User: What is the target, and where does the binder sit?

Model: It is YloU, a putative alkaline shock family protein from Actinomycetes. The site is a mostly helical surface with adjoining loop and strand.

User: Here is the target: MGDEPTAADLVASAARSVPGVRDLHGGAMGEVATYLPGRRVAGVRVQDHRCSVHVVIDWEAGIAETAERVRAAVRPLVDGPVDVTVEDIADPAPAQDATGA

And the starting nanobody: QVQLVESGGGSVQAGGSLRLSCAASGQTSSIISMGWFRQAPGKEREGVAALITVVGITYYADSVKGRFTVSLDNAKNTVYLQMNSLKPEDTALYYCAALLIGGRGGWTPGGMDYWGQGTQVTVSA

Predicted starting complex, target first:
Amino acid sequence: MGDEPTAADLVASAARSVPGVRDLHGGAMGEVATYLPGRRVAGVRVQDHRCSVHVVIDWEAGIAETAERVRAAVRPLVDGPVDVTVEDIADPAPAQDATGA
Amino acid sequence: QVQLVESGGGSVQAGGSLRLSCAASGQTSSIISMGWFRQAPGKEREGVAALITVVGITYYADSVKGRFTVSLDNAKNTVYLQMNSLKPEDTALYYCAALLIGGRGGWTPGGMDYWGQGTQVTVSA
């Protein structure tokens, strides 16, 4: 039964919840991830005393400010320093009028 | 599966206050953040306030900072938006939204896992 979230799941979820974060990013070669039975959590590496989180940030968002918000949101979930890497800045999104699907 | 039901919308004069509620039901233990978006006629849906439930951290749009407060009642699985000092510019359809653990995307209109049906807030000059 895989209902219990892992540390990587919680970290990924907290990072995704920070306004200005468009998505997580697994690195240029897909190398940043936590591997779990039958799945992986891209953009998060949780080790004994360190956590790395790699993100894509919205065009309009402040890079340093958003990265600090991610660190702050993740810090209570892990034991040790949190390293946040901004892998990319997303182009301005198409209009959000997604009511049309 | 999660369902979100908003209430508390209505009409008020500028300077007034309203409190919106959003009750979550279903697999609520999977919710990692909740909050509010709004959409005025002819405008894009925009984020208003967010709360990361597991750590209690909140964020606000610059246009509402100091006037709006988001909070959570864990016992009732209900998130609130207290809206004070309302302005005509706050007139919009307000949506409750949630992110669940294990999803993709971010805190954006296109990235949210669940939405409520929306509740109208109208602020008269």

How are mutations judged?

Model: Structures and outcomes are computed, not measured, with each mutation's effect inferred from a predicted interface. Each design is compared with its parent, the best so far. Mutated residues are always the binder's, and numbering is sequential along each chain.

User: Does arginine in place of Tyr59 make predicted binding weaker or stronger?

Model: Much weaker, most likely. This CDR2 tyrosine packs against target Val18, Pro19 and Arg69, whereas the mutant has no reliable pose. A positive charge probably suits neither the nonpolar pair nor Arg69.

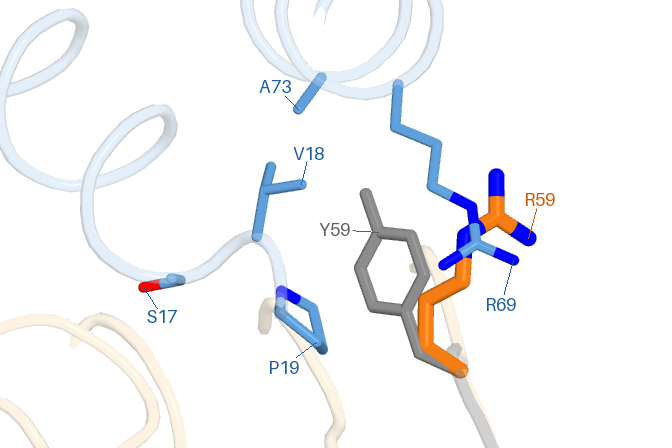
Arginine at 59 (orange) and the old tyrosine (gray), overlaid on the parent's pose near target Val18, Pro19 and Arg69 (blue). The close-ups each come from a single predicted structure, whose polar contacts are dashed; the text goes by what most predictions agree on, which may be fewer bonds.

User: Valine in place of Leu99 and threonine in place of Gly105: better, worse or tie?

Model: Worse, by prediction. In CDR3, the shorter valine loses contact with target Arg16 and Ser17, while threonine gives up glycine's backbone hydrogen bonds to target Arg16 and Asp23. Either could be responsible.

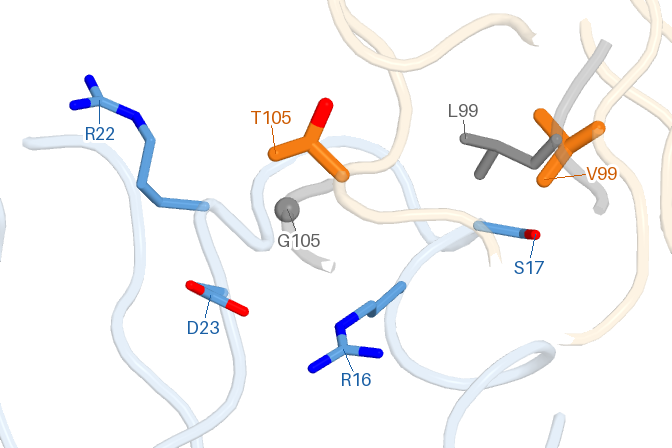
Valine at 99 and threonine at 105, with target Arg16, Ser17 and Asp23.

User: Is leucine in place of Ile32, with phenylalanine in place of Pro109, an upgrade or a downgrade?

Model: A predicted downgrade. The CDR1 leucine adds target Ala14 to its Ser13 contact, and position 109 stays unengaged. However, CDR3 loses two backbone hydrogen bonds to target Arg16 and gains only one to Ser13, which may explain it.

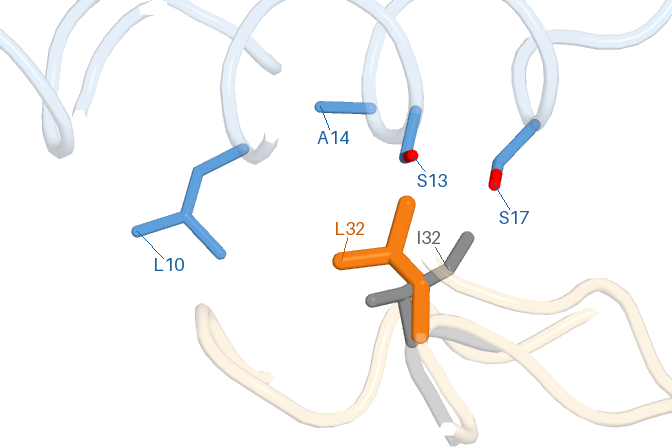
Leucine at 32, with target Ser13 and Ala14.

User: Does histidine in place of Tyr59 improve predicted binding?

Model: No, a regression is predicted. The smaller, more polar ring keeps target Pro19 and Arg69 but loses Val18, suggesting poorer coverage of the patch.

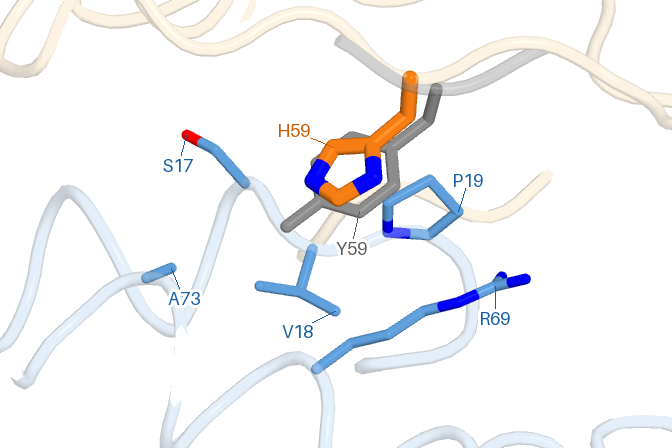
Histidine at 59, with target Val18, Pro19 and Arg69.

User: What does isoleucine in place of Leu99 do?

Model: Nothing notable; predicted binding holds steady. Isoleucine only grazes target Arg16 and Ser17, so leucine's closer packing seems dispensable. The parent stays.

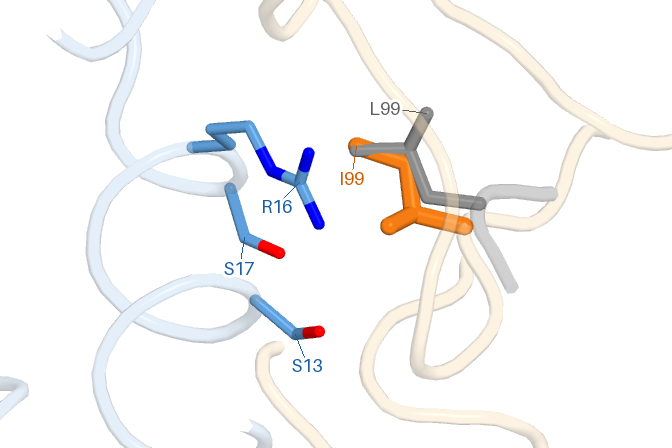
Isoleucine at 99, with target Arg16 and Ser17.

User: True or false: valine in place of Ser33, serine in place of Gly102 and aspartate in place of Pro109 together favor modelled binding.

Model: False; they are predicted to disfavor it strongly. No convincing pose emerges. Valine cannot replace the CDR1 serine's hydrogen bond to target Ser17, though the other mutations, at positions with little contact, could contribute.

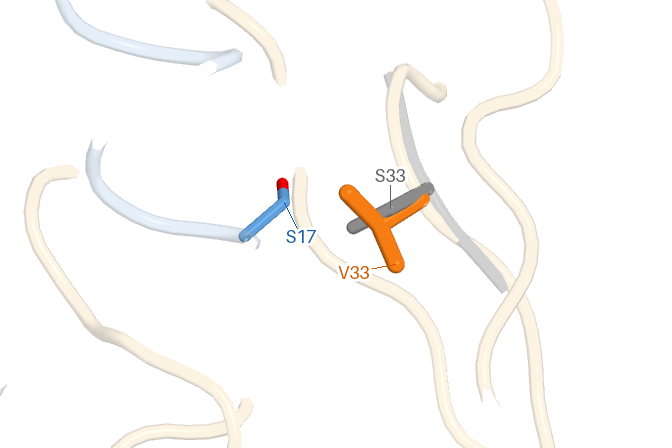
Valine at 33, overlaid on the parent's pose beside target Ser17.

User: Is predicted binding weaker or stronger with valine in place of Ser33, phenylalanine in place of Val54 and aspartate in place of Thr108?

Model: Far weaker, most likely, with no dependable pose. The hydroxyl at 33 is gone again, and phenylalanine may crowd the spot where Val54 meets target Leu77. Thr108 has little contact to lose.

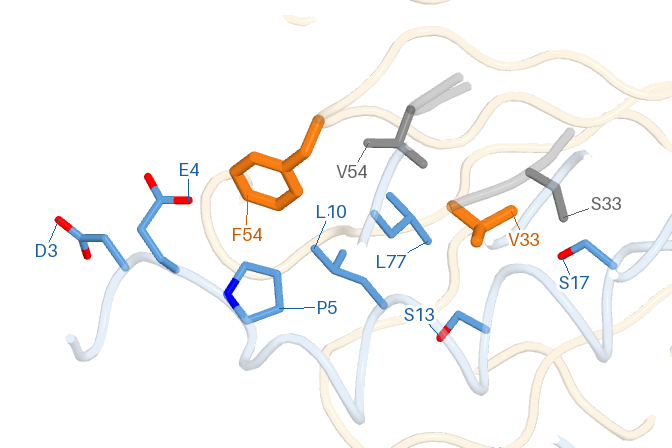
Phenylalanine at 54 and valine at 33, with target Ser17 and Leu77.

User: How would you tag valine in place of Tyr59: better, worse or tie?

Model: Worse, by prediction. Of the ring's three target partners, valine reaches only Pro19, and neighboring CDR2 contacts rearrange. Being nonpolar is apparently not enough.

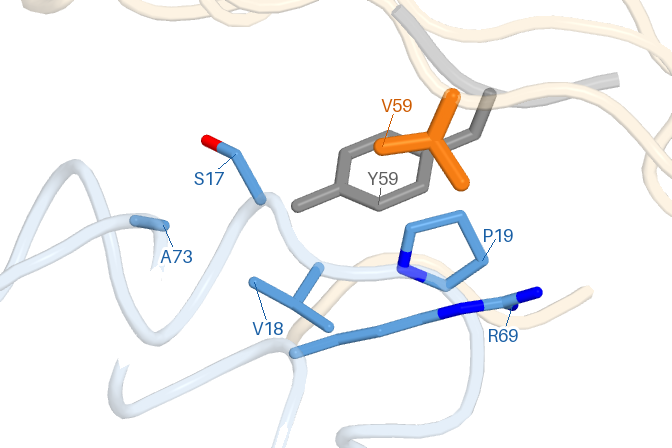
Valine at 59, with target Val18, Pro19 and Arg69.

User: Upgrade or downgrade for lysine in place of Arg104?

Model: Neither; a predicted sideways move, so it is not kept. The backbone hydrogen bond to target Arg16 survives, while the salt bridge to target Asp23 disappears, apparently at little cost.

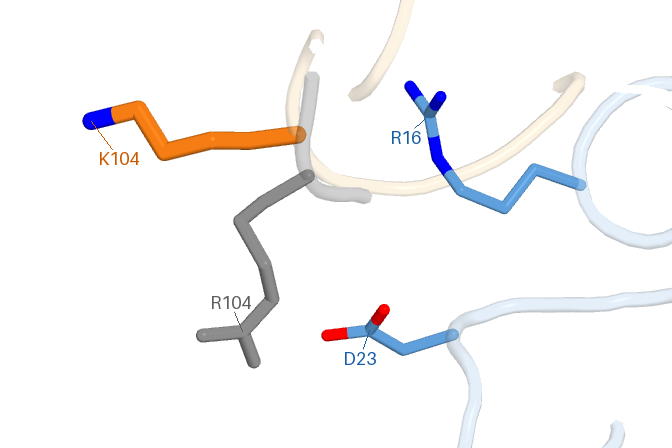
Lysine at 104, with target Arg16 and Asp23.

User: Is phenylalanine in place of Tyr59 an improvement?

Model: No; predicted binding is neither better nor worse. The ring still covers target Val18, Pro19 and Arg69, so the hydroxyl looks unnecessary. The parent keeps tyrosine.

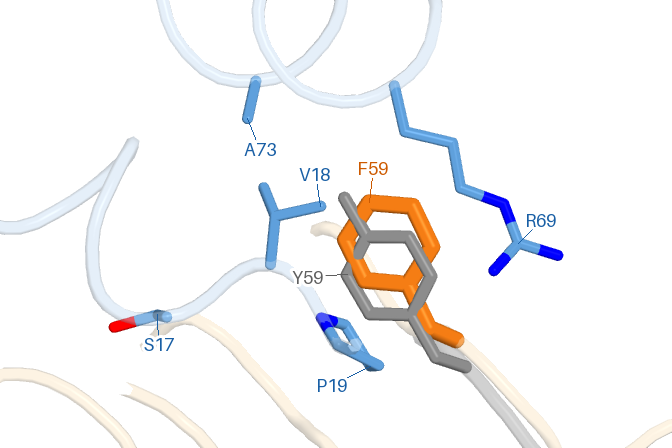
Phenylalanine at 59, with target Val18, Pro19 and Arg69.

User: What happens with methionine in place of Tyr59, tyrosine in place of Gly102 and arginine in place of Trp107?

Model: Predicted binding weakens sharply, and the pose becomes uncertain. Two rings that rest on target Pro19 vanish, including the tryptophan that also packs against Ser17. No single mutation can be blamed.

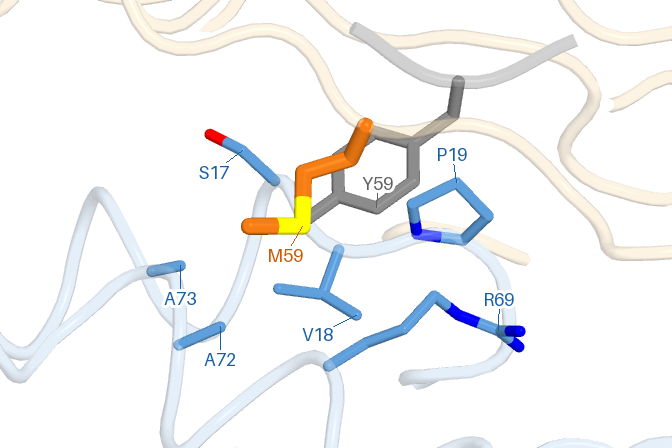
Methionine at 59, with target Val18, Pro19 and Arg69.

User: True or false: serine in place of Tyr59 favors predicted binding.

Model: False; it is expected to disfavor binding heavily. No trustworthy pose remains, probably because serine is too small and polar to cover target Val18 and Pro19.

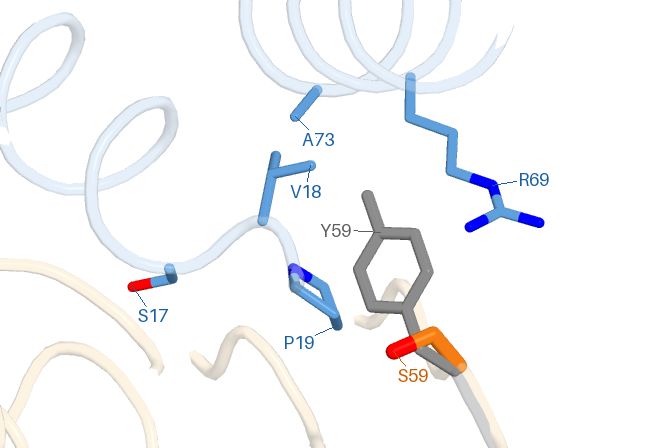
Serine at 59, with target Val18, Pro19 and Arg69.

User: Do tyrosine in place of Ile32, glutamate in place of Tyr59 and glutamine in place of Ile101 make computed binding weaker or stronger?

Model: Much weaker, most likely, and without a settled pose. Glutamate might pair with target Arg69, but the ring is lost. Polar groups also arrive where Ile32 meets target Ser13 and Ile101 meets target Pro5, Asp9 and Leu10.

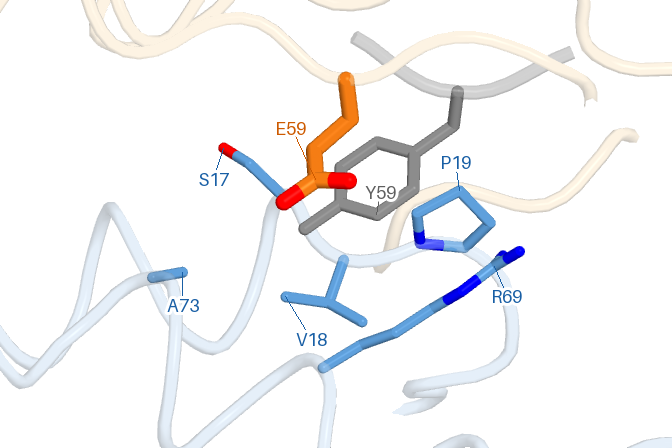
Glutamate at 59, with target Val18, Pro19 and Arg69.

User: Better, worse or tie for valine in place of Ser33, leucine in place of Ile52 and leucine in place of Ile101?

Model: Far worse, as modelled, with no credible pose. Both Ser33 and Ile52 contact target Ser17 in the parent. The leucines are conservative swaps, and every design with Val33 has lost its pose, so suspicion falls there, although it is never tested alone.

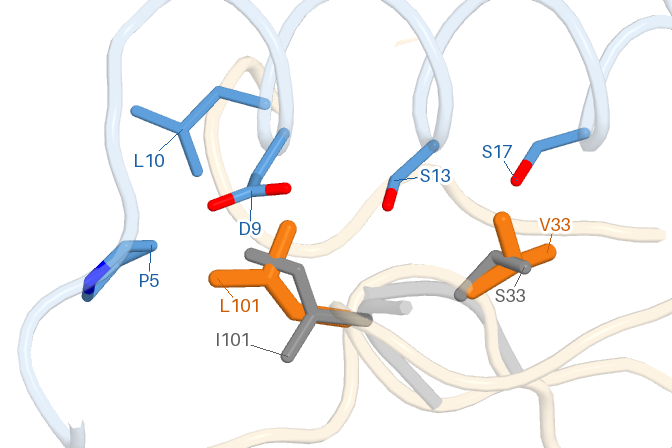
Leucine at 101 and valine at 33, overlaid on the parent's pose near target Pro5, Leu10 and Ser17.

User: Is aspartate in place of Gly103, with serine in place of Arg104, an upgrade or a downgrade?

Model: A predicted upgrade, and the new parent. Aspartate keeps the backbone hydrogen bond to target Arg16, while serine drops both its Arg16 bond and the Asp23 salt bridge. Less positive charge near Arg16 may help, but the contacts, mostly losses, do not explain the gain.

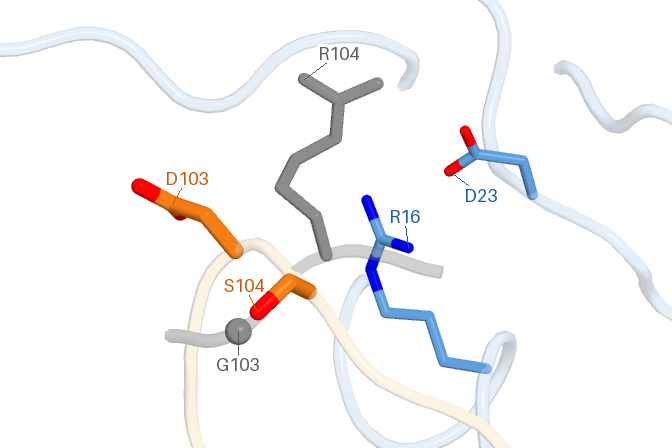
Aspartate at 103 and serine at 104, with target Arg16 and Asp23.

User: On this parent, does phenylalanine in place of Tyr59 improve modelled binding?

Model: Yes, an improvement is predicted, and it carries forward. The ring keeps its three partners, but the pose shifts: binder Ile52 reaches target Ala14, and binder Val54 reaches target Leu10. The earlier tie suggests that the benefit depends on the altered CDR3.

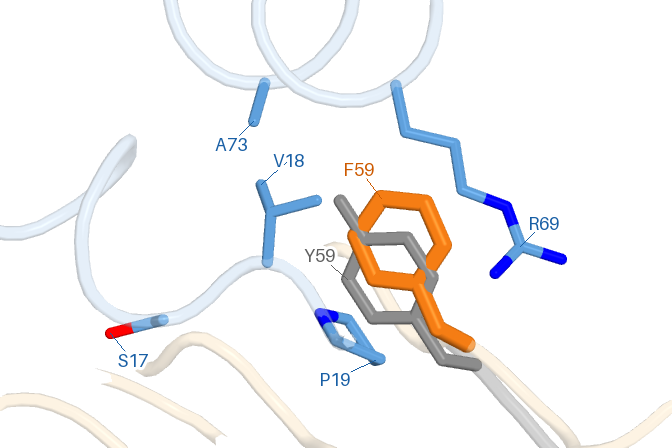
Phenylalanine at 59, with target Val18, Pro19 and Arg69.

User: What about methionine in place of Gly102, glycine in place of Asp103 and serine in place of Gly106?

Model: Together they strengthen predicted binding, and all are kept. Methionine packs against target Pro5 and Asp9, and binder Ile101 gains target Asp9 and Leu10. Glycine retains the bond to target Arg16, and serine rests against target Arg22. The extra packing plausibly helps, though credit cannot be divided.

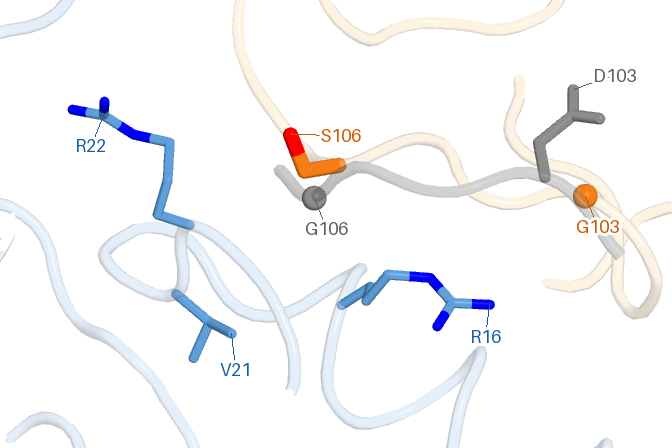
Glycine at 103 and serine at 106, with target Arg16 and Arg22.

User: True or false: isoleucine in place of Leu100 favors computed binding.

Model: False; it is predicted to disfavor it. Both residues only brush target Ser13, so the effect is probably indirect. Branching near the backbone may reshape CDR3, whose hydrogen bonds shift as Ile101 loses target Asp9.

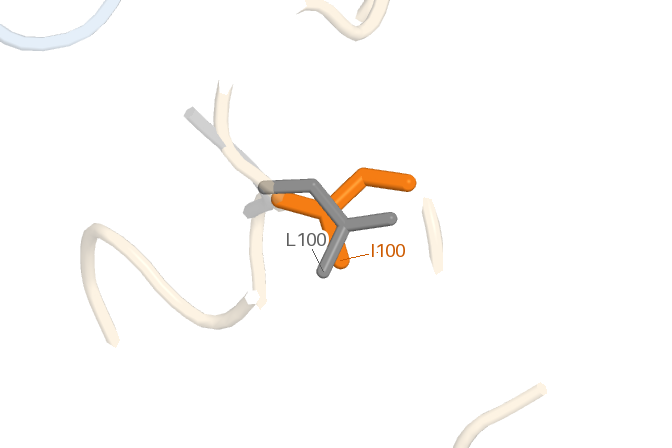
Isoleucine in place of leucine at 100.

User: Is predicted binding weaker or stronger with isoleucine in place of Gly103?

Model: Much weaker, most likely. The backbone hydrogen bond to target Arg16 disappears, as does binder Ile101's contact with target Asp9. Since aspartate preserved that bond earlier, the trouble may be isoleucine's branched, nonpolar bulk.

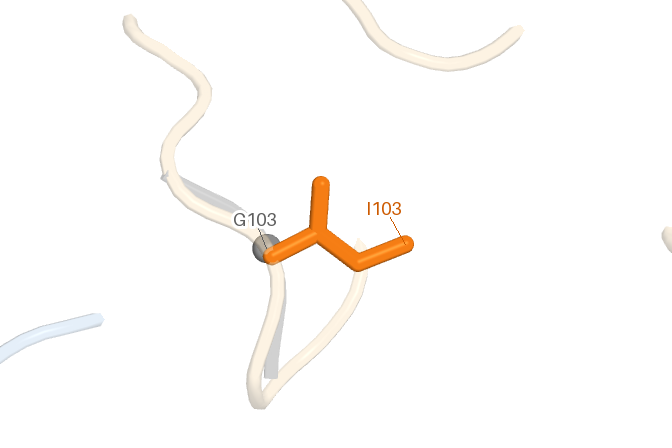
Isoleucine in place of glycine at 103.

User: Which design is best overall?

Model: The current parent, predicted to bind far better than the start, with a confident interface. It has phenylalanine in place of Tyr59, methionine in place of Gly102, serine in place of Arg104 and serine in place of Gly106.

Its sequence: QVQLVESGGGSVQAGGSLRLSCAASGQTSSIISMGWFRQAPGKEREGVAALITVVGITFYADSVKGRFTVSLDNAKNTVYLQMNSLKPEDTALYYCAALLIMGSGSWTPGGMDYWGQGTQVTVSA

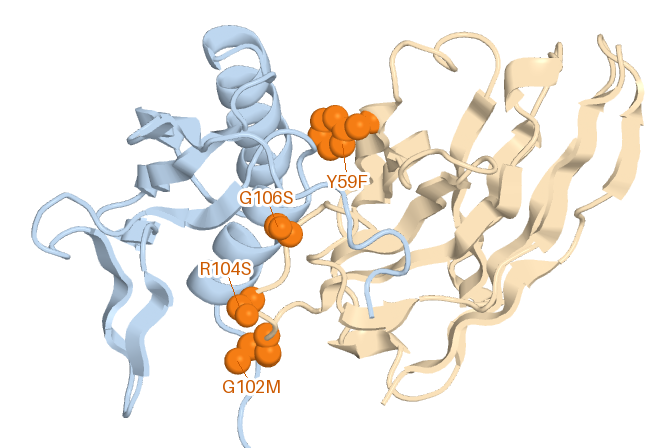
The final complex, target pale blue and binder pale orange, with mutated side chains as orange spheres.

User: So what does this target want from a binder?

Model: The predictions favor a six-membered aromatic ring at binder position 59, covering target Val18, Pro19 and Arg69. Around target Ser17, they favor keeping binder Ser33 for its hydrogen bond and Ile52 and Trp107 for packing, though these were only mutated in combinations. Nonpolar binder residues line the edges: Ile101 and Met102 near target Pro5, and Val55 and Ile57 along the helix bearing Ala73 and Leu77.

They also favor a CDR3 backbone that can hydrogen-bond to target Arg16, with glycine or aspartate at 103, while the salt bridge from 104 appears expendable. They disfavor small or charged residues at 59, isoleucine at 100 or 103, and probably valine at 33.